# Tuning a minibinder against ribosomal protein uS4c

The target is small ribosomal subunit protein uS4c from the grasses (Poaceae).

Target sequence: MRLDNILFRLGMASTIPGARQLVNHRHILVNGRIVDIPSFRCKPRDIITTKDNQRSKRLVQNYIASSDPGKLPKHLTVDTLQYKGLVKKNSR

Starting binder: PSVAERFMDLFEELLDLKEAGAPPEEVYRVAIRLRNIIERNADDPDEDYRMRVSFGSSIIRRAIERYERSQ

The predicted pose of the binder on its target:
Amino acid sequence: MRLDNILFRLGMASTIPGARQLVNHRHILVNGRIVDIPSFRCKPRDIITTKDNQRSKRLVQNYIASSDPGKLPKHLTVDTLQYKGLVKKNSR
Amino acid sequence: PSVAERFMDLFEELLDLKEAGAPPEEVYRVAIRLRNIIERNADDPDEDYRMRVSFGSSIIRRAIERYERSQ
């Protein structure tokens, strides 16, 4: 699944283009490394985090505050307090 | 299986219990098992393992505190 799609589904961006901008502007890490390619394919057990600076966290925080937690797919989980997501391996 | 893999298998079990609305005591017991893994492997230098612990640690801690506060 593409990183931009995952960010949208996690609620870390309100639109796919918004997700692409977060990635292109290097606000997003996958497994602790910056990924700036929106089409990056995430794997099970990948951890998506927000760059540790005020601007990046504020952008993601605003999106999470306006997102619908009931829309989260079963194979994803999000920690809204720390602005982090996990692609689950076991989605029954 | 690696320590990171064992941690993640059990951590996903914790998440599944929370999503299913399992009793807080059941969630707590799994969270304690995760805390034990973290404590036994506190000196493990593996970056992948450490990052996964970093992701899960606050979720694990909150599950423990929620149950203990209610006792």
């Amino acid at each position: 699944m593409r990183l931009d799609n995952i960010l949208f589904r996690l609620g870390m961006a309100s639109t796919i283009p918004g997700a692409r901008q977060l990635v292109n502007h290097r606000h997003i890490l996958v497994n602790g490394r910056i990924v700036d390619i929106p089409s990056f394919r995430c794997k099970p057990r990948d951890i998506i985090t927000t760059k540790d600076n005020q601007r990046s966290k504020r952008l993601v925080q605003n999106y999470i505050a306006s997102s619908d937690p009931g829309k989260l797919p079963k194979h994803l989980t999000v920690d809204t307090l720390q602005y982090k997501g996990l692609v689950k391996k076991n989605s029954r | 299986p690696s320590v990171a893999e064992r941690f993640m298998d059990l951590f996903e079990e914790l998440l599944d219990l929370k999503e299913a609305g399992a009793p807080p005591e059941e969630v707590y017991r799994v969270a304690i098992r995760l805390r034990n893994i973290i404590e036994r492997n506190a000196d493990d230098p593996d970056e992948d393992y450490r990052m996964r612990v970093s992701f899960g640690s606050s979720i694990i801690r909150r599950a423990i505190e929620r149950y203990e506060r209610s006792q």

All structures and effects on binding here are a computational model's best guesses, not measurements.

## Helix 3 beside the target's Arg45 and Ile47

Round 1 tries R52W. The binder's Arg52 lies against the target's Arg45 and Ile47 and hydrogen bonds to the Arg45 backbone. Does R52W make the binder stickier?

Prediction: No, less sticky. Tryptophan keeps those contacts and reaches target Leu86, but binder Met8 loses touch with Leu86, and binder Glu12 loses its hydrogen bond to target Asn90. The bulky ring may be nudging helix 1 aside.

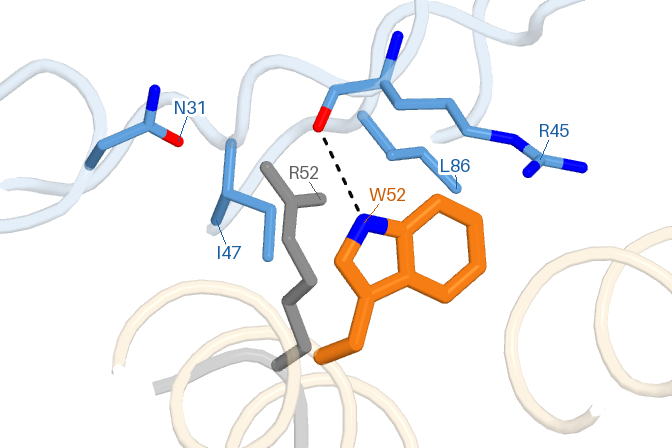
R52W, with the old side chain in gray, the new one in orange, and target Asn31, Arg45, Ile47 and Leu86 in blue. Throughout, dashed lines are the polar contacts of just the one model drawn; the description keeps to bonds found in a majority of the models.

Round 2 replaces the same arginine with threonine. Does R52T leave binding intact?

Prediction: No, it badly impairs binding. The model can no longer place the binder with confidence. A short, branched side chain probably cannot span the gap to the target.

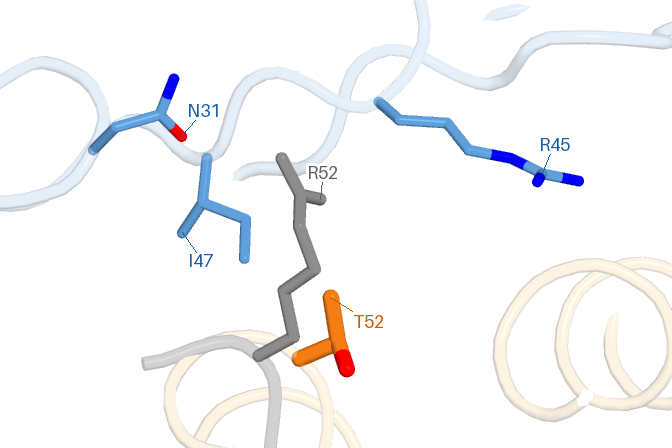
R52T near target Asn31, Arg45 and Ile47.

Round 3 offers tyrosine in place of Arg52. Does R52Y help or hurt?

Prediction: It helps, and this design becomes the current lead. Tyrosine keeps arginine's contacts, and binder Ile59 now meets target Asp79. The ring may fit better than tryptophan's while removing a positive charge beside target Arg45.

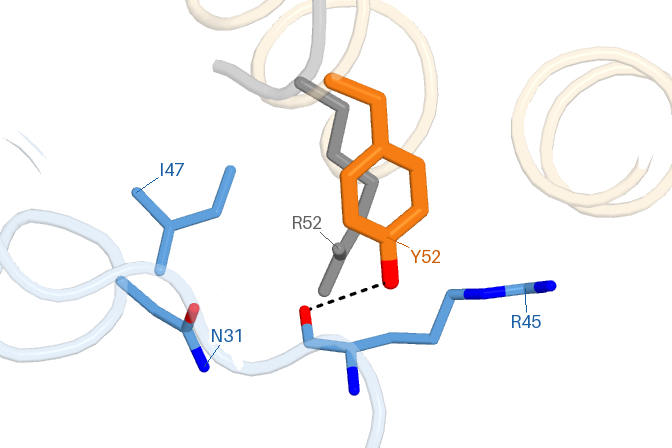
R52Y near target Asn31, Arg45 and Ile47.

## The face of helix 1, and position 53 on helix 3

Round 4 tries E12S. The binder's Glu12 forms a salt bridge with target Arg45, rests against Lys88 and Lys89, and hydrogen bonds to the backbone of Lys89 and Asn90. Is the effect on affinity positive, negative, or null?

Prediction: Strongly negative. No reliable bound arrangement emerges. Serine presumably lacks both the reach and the charge to tie these target residues together.

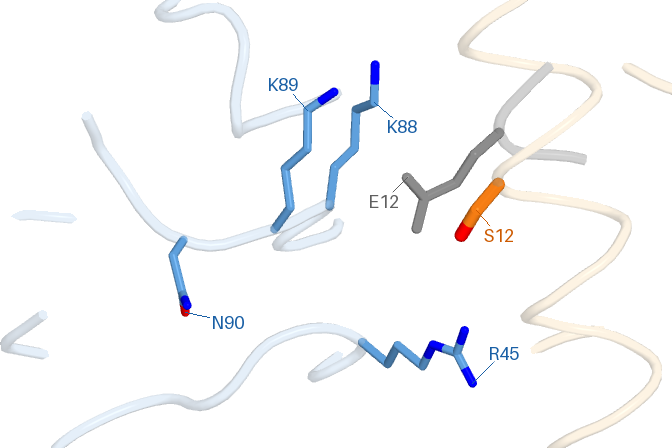
E12S near target Arg45, Lys88, Lys89 and Asn90.

Round 5 swaps that same glutamate for leucine. Does E12L damage the interface?

Prediction: Yes, binding likely suffers greatly. Leucine touches only target Lys88, and binder Ile59 and Arg62 lose their hold around target Asp79 and Leu81. New contacts, from binder Leu15 to target Lys88 and binder Ser54 to target Lys84, apparently cannot replace glutamate's polar network.

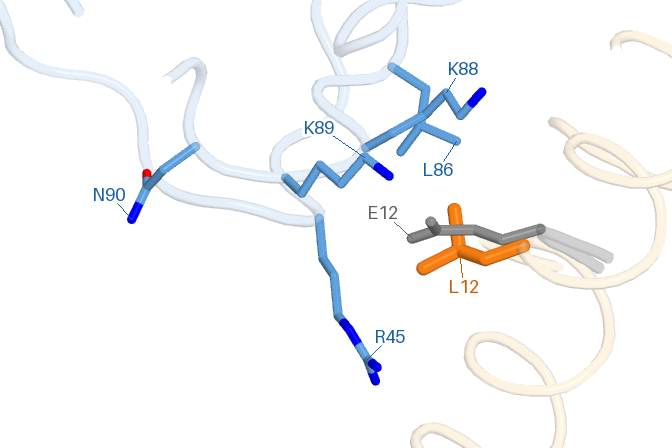
E12L near target Arg45, Leu86, Lys88, Lys89 and Asn90.

Round 6 tries V53S on helix 3, where the binder's Val53 has no lasting contact with the target. Does it make the binder stickier?

Prediction: No, about equally sticky. Serine makes no lasting contact either, which probably explains the indifference. The current lead keeps valine.

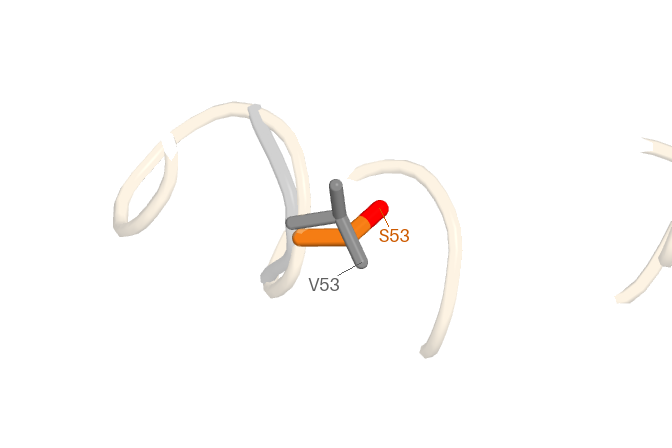
V53S, with no target residue close enough to draw.

Round 7 tries E12Q, turning the acid that pairs with target Arg45 into an amide. Does it leave binding intact?

Prediction: No, it severely impairs binding. Glutamine still lies against target Lys88 and Lys89 and bonds to the Lys89 backbone, but the salt bridge and the Asn90 hydrogen bond are gone. Since the shape hardly changes, the charged carboxylate looks essential.

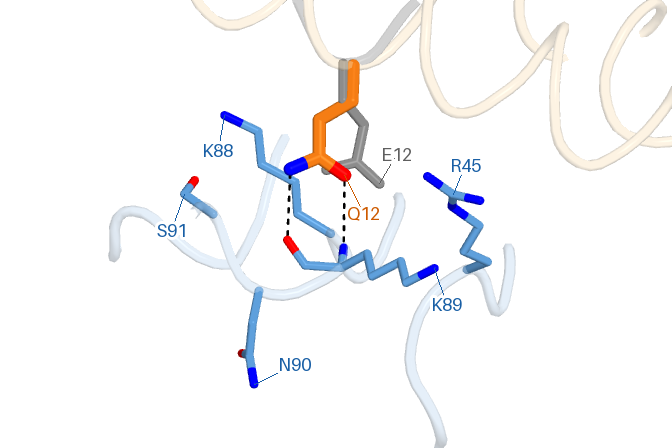
E12Q near target Arg45, Lys88, Lys89, Asn90 and Ser91.

Round 8 tries D16Q. The binder's Asp16, one helical turn further along, forms a salt bridge with target Lys88. Does the mutation help or hurt?

Prediction: Neither. Glutamine gives up the bridge and leans on target Arg92 instead. This charge pair seems to contribute little, and Asp16 stays.

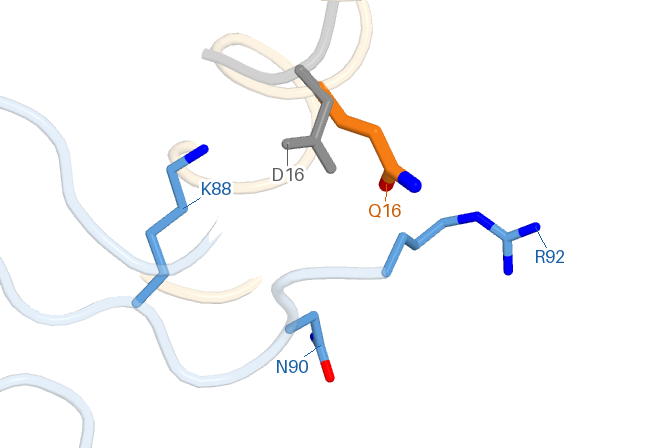
D16Q near target Lys88, Asn90 and Arg92.

Round 9 tries M8E. The binder's Met8 nestles against target Arg45 and Leu86. Is the effect on affinity positive, negative, or null?

Prediction: Strongly negative. The model finds no convincing way to dock the binder. An acid near Arg45 might look attractive, but this spot probably needs a nonpolar side chain to cover Leu86 and the hydrocarbon stem of the arginine.

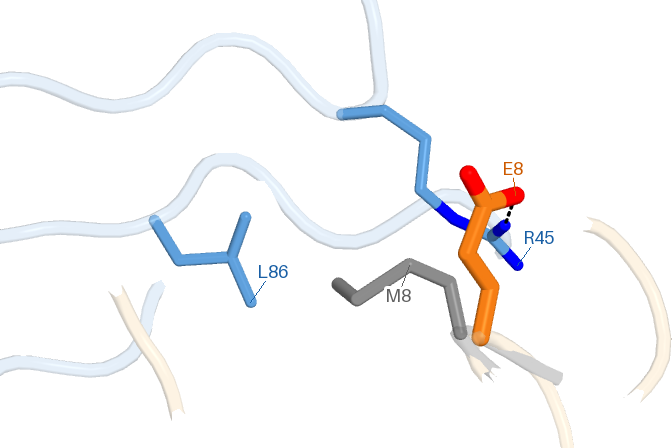
M8E near target Arg45 and Leu86.

## The target's Thr77 strand and the surrounding contacts

Round 10 tries I59F. The binder's Ile59, on helix 3, touches target Asp79. Does the mutation damage the interface?

Prediction: No, it likely benefits binding, and I59F joins R52Y in the current lead. Phenylalanine covers target Thr77 as well as Asp79, and binder Leu15 gains contact with target Lys88. The broader packing seems to outweigh binder Arg62 losing its salt bridge to Asp79 and its packing against target Leu81.

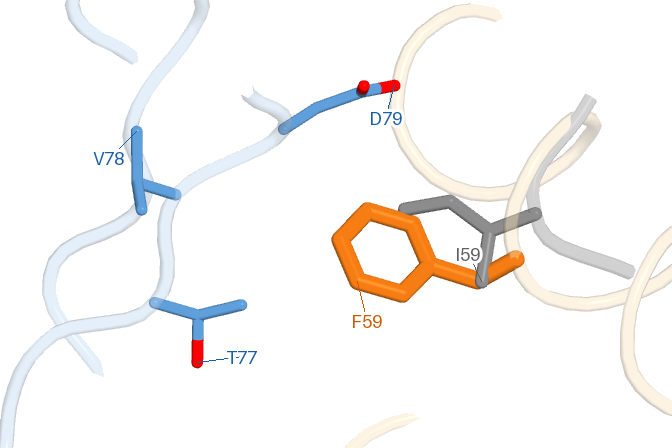
I59F near target Thr77, Val78 and Asp79.

Round 11 tries E12V, at the glutamate linking target Arg45 to the loop from Lys88 to Asn90. Does it make the binder stickier?

Prediction: No, far less sticky. Valine only grazes Lys88, and binder Tyr52 loses its hydrogen bond to the Arg45 backbone. As with serine, leucine and glutamine, the missing carboxylate is the likely cause.

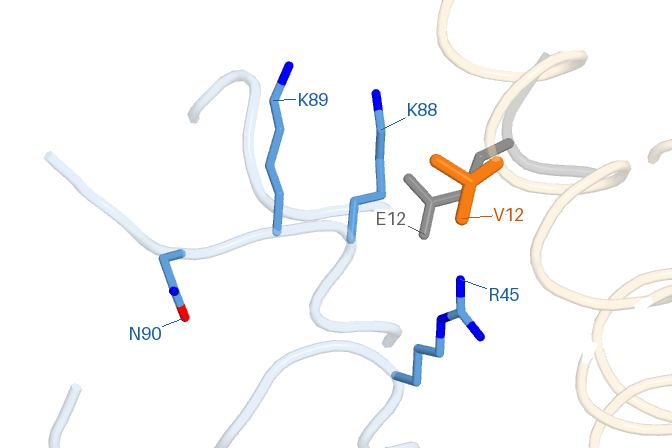
E12V near target Arg45, Lys88, Lys89 and Asn90.

Round 12 reverses a charge with R62E. In the current lead, Arg62 only brushes target Asp79 and Leu81. Does this leave binding intact?

Prediction: Yes, essentially untouched. Glutamate finds no stable partner, and the salt bridge from binder Glu19 to target Lys88 drops out. Position 62 appears peripheral, and the arginine is retained.

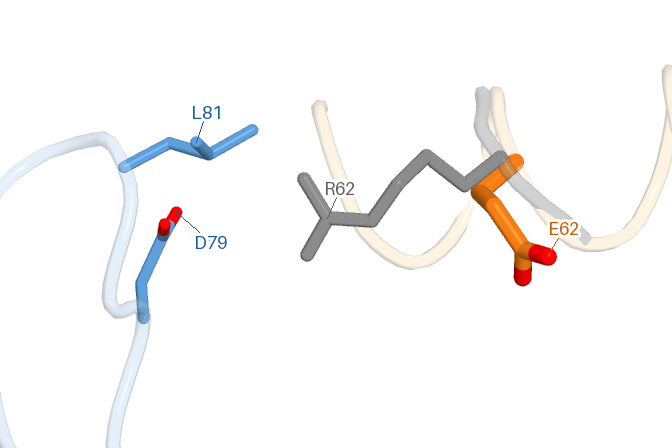
R62E near target Asp79 and Leu81.

Round 13 tries Y52M. The binder's Tyr52 sits against target Arg45 and Ile47 and bonds to the Arg45 backbone. Does methionine help or hurt?

Prediction: It hurts a great deal. Only a faint contact with Ile47 remains. The flexible thioether probably cannot supply the flat surface that tyrosine offers, and it has no hydrogen bond donor.

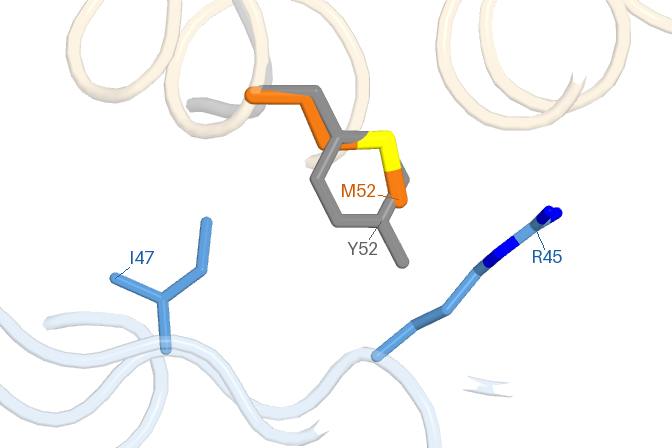
Y52M near target Arg45 and Ile47.

## Helix 1 opposite the target's Lys88

Round 14 tries D16K, placing a positive charge where binder Asp16 pairs with target Lys88. Is the effect on affinity positive, negative, or null?

Prediction: Null. Lysine makes no persistent target contact and is not adopted. Together with D16Q, this suggests a position exposed to water, where a salt bridge is worth little and a side chain can turn away.

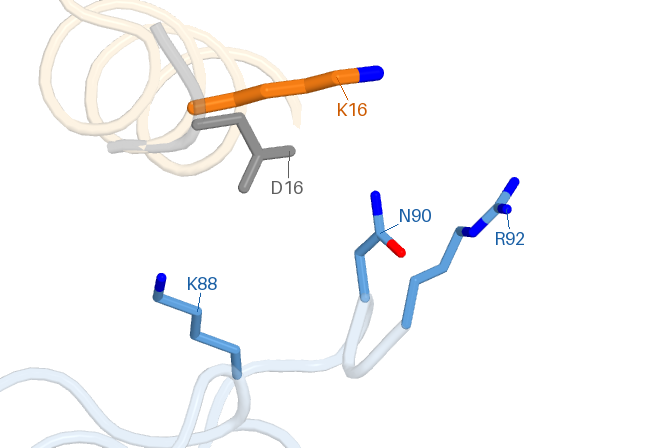
D16K near target Lys88, Asn90 and Arg92.

Round 15 tries E19D. The binder's Glu19 also forms a salt bridge with target Lys88. Does the mutation damage the interface?

Prediction: No, binding likely holds. The shorter aspartate scarcely reaches Lys88, so this bridge seems dispensable too. The current lead keeps Glu19.

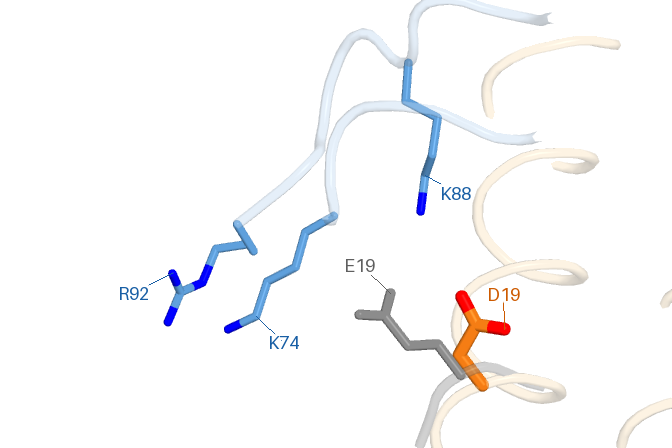
E19D near target Lys74, Lys88 and Arg92.

## Helix 3 across the target's strands

Round 16 tries F55L. The binder's Phe55 spreads over target Ile47, Lys84, Gly85 and Leu86. Does leucine make the binder stickier?

Prediction: No, far less sticky. Leucine keeps the other contacts but misses Gly85. Glycine has no side chain, so it may leave a shallow hollow that a flat ring fills better than a branched chain.

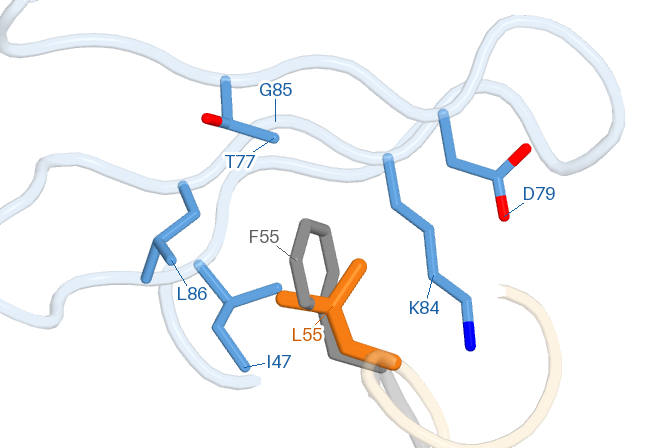
F55L near target Ile47, Thr77, Asp79, Lys84, Gly85 and Leu86.

Round 17 tries F59H, at the ring covering target Thr77 and Asp79. Does it leave binding intact?

Prediction: No, it impairs binding. Histidine loses Thr77 and only skims Asp79, and binder Glu19 loses its bridge to target Lys88. A smaller, more polar ring probably covers this strand less well.

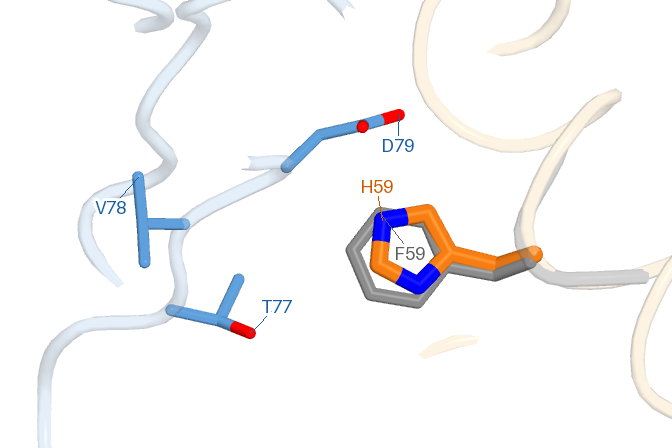
F59H near target Thr77, Val78 and Asp79.

Round 18 tries M51R. The binder's Met51 rests on target Ile47 and on Asn31 in a neighboring loop. Does the mutation help or hurt?

Prediction: It helps, and M51R enters the current lead. Arginine keeps that packing and adds a hydrogen bond to Asn31, although binder Tyr52 loses its bond to the target's Arg45 backbone. A long stem with a polar tip plausibly suits this partly greasy, partly polar patch.

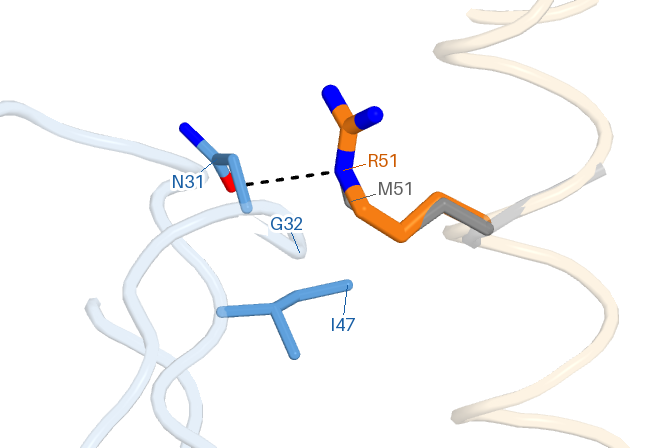
M51R near target Asn31, Gly32 and Ile47.

Round 19 tries F55L with Arg51 in place. Binder Phe55 now touches target Thr77 as well as Ile47, Lys84, Gly85 and Leu86. Is the effect on affinity positive, negative, or null?

Prediction: Negative. Leucine misses Thr77 and Gly85. New hydrogen bonds, from binder Arg51 to the target's Asn31 backbone and binder Ser58 to target Gln82, apparently do not make up for the lost ring.

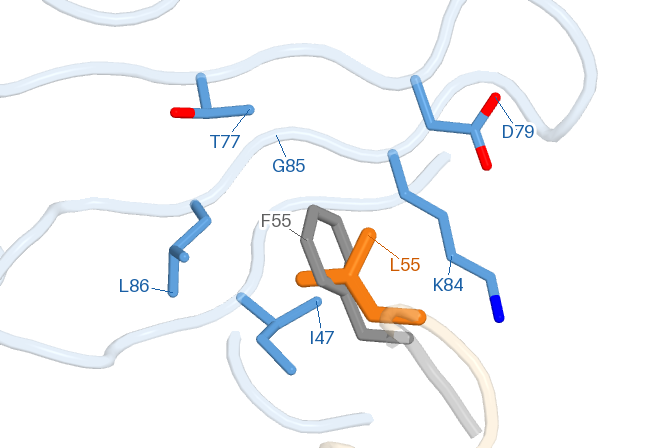
F55L near target Ile47, Thr77, Asp79, Lys84, Gly85 and Leu86.

## The whole interface

The best design carries M51R, R52Y and I59F. It is predicted to bind far better than the starting binder, with a confidently modelled interface.

Final binder: PSVAERFMDLFEELLDLKEAGAPPEEVYRVAIRLRNIIERNADDPDEDYRRYVSFGSSFIRRAIERYERSQ

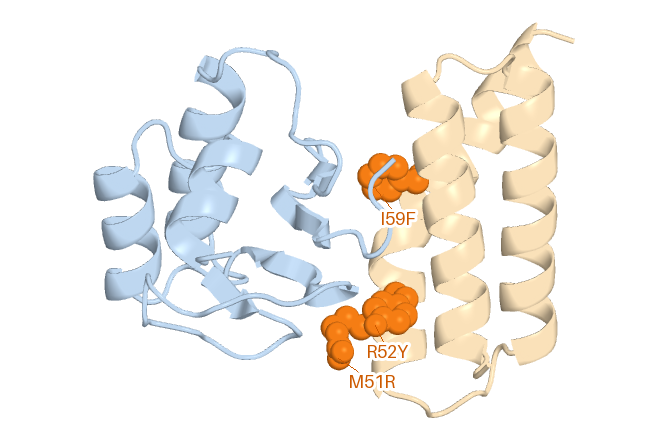
The final complex, with the target in pale blue, the binder in pale orange, and side chains that differ from the start as orange spheres.

On helix 1, the predictions favor glutamate at position 12, joining target Arg45 to the backbone of Lys89 and Asn90, and nonpolar methionine at position 8, against Arg45 and Leu86. Binder Asp9, Phe11 and Leu15 also contact the target, as does Ser58 on helix 3, but their importance is untested.

On helix 3, they favor aromatic rings laid across the target's strands: tyrosine at 52 against Arg45 and Ile47, phenylalanine at 55 over the patch around Gly85, and phenylalanine at 59 on Thr77 and Asp79. Arginine at 51 adds a polar link to target Asn31. Binder positions 16, 19, 53 and 62 tolerate the mutations tried, with no predicted gain.

The predictions argue against neutral replacements for Glu12, even glutamine, and against an acid at position 8. They also disfavor threonine, methionine or the bulkier tryptophan at 52, leucine at 55 and histidine at 59.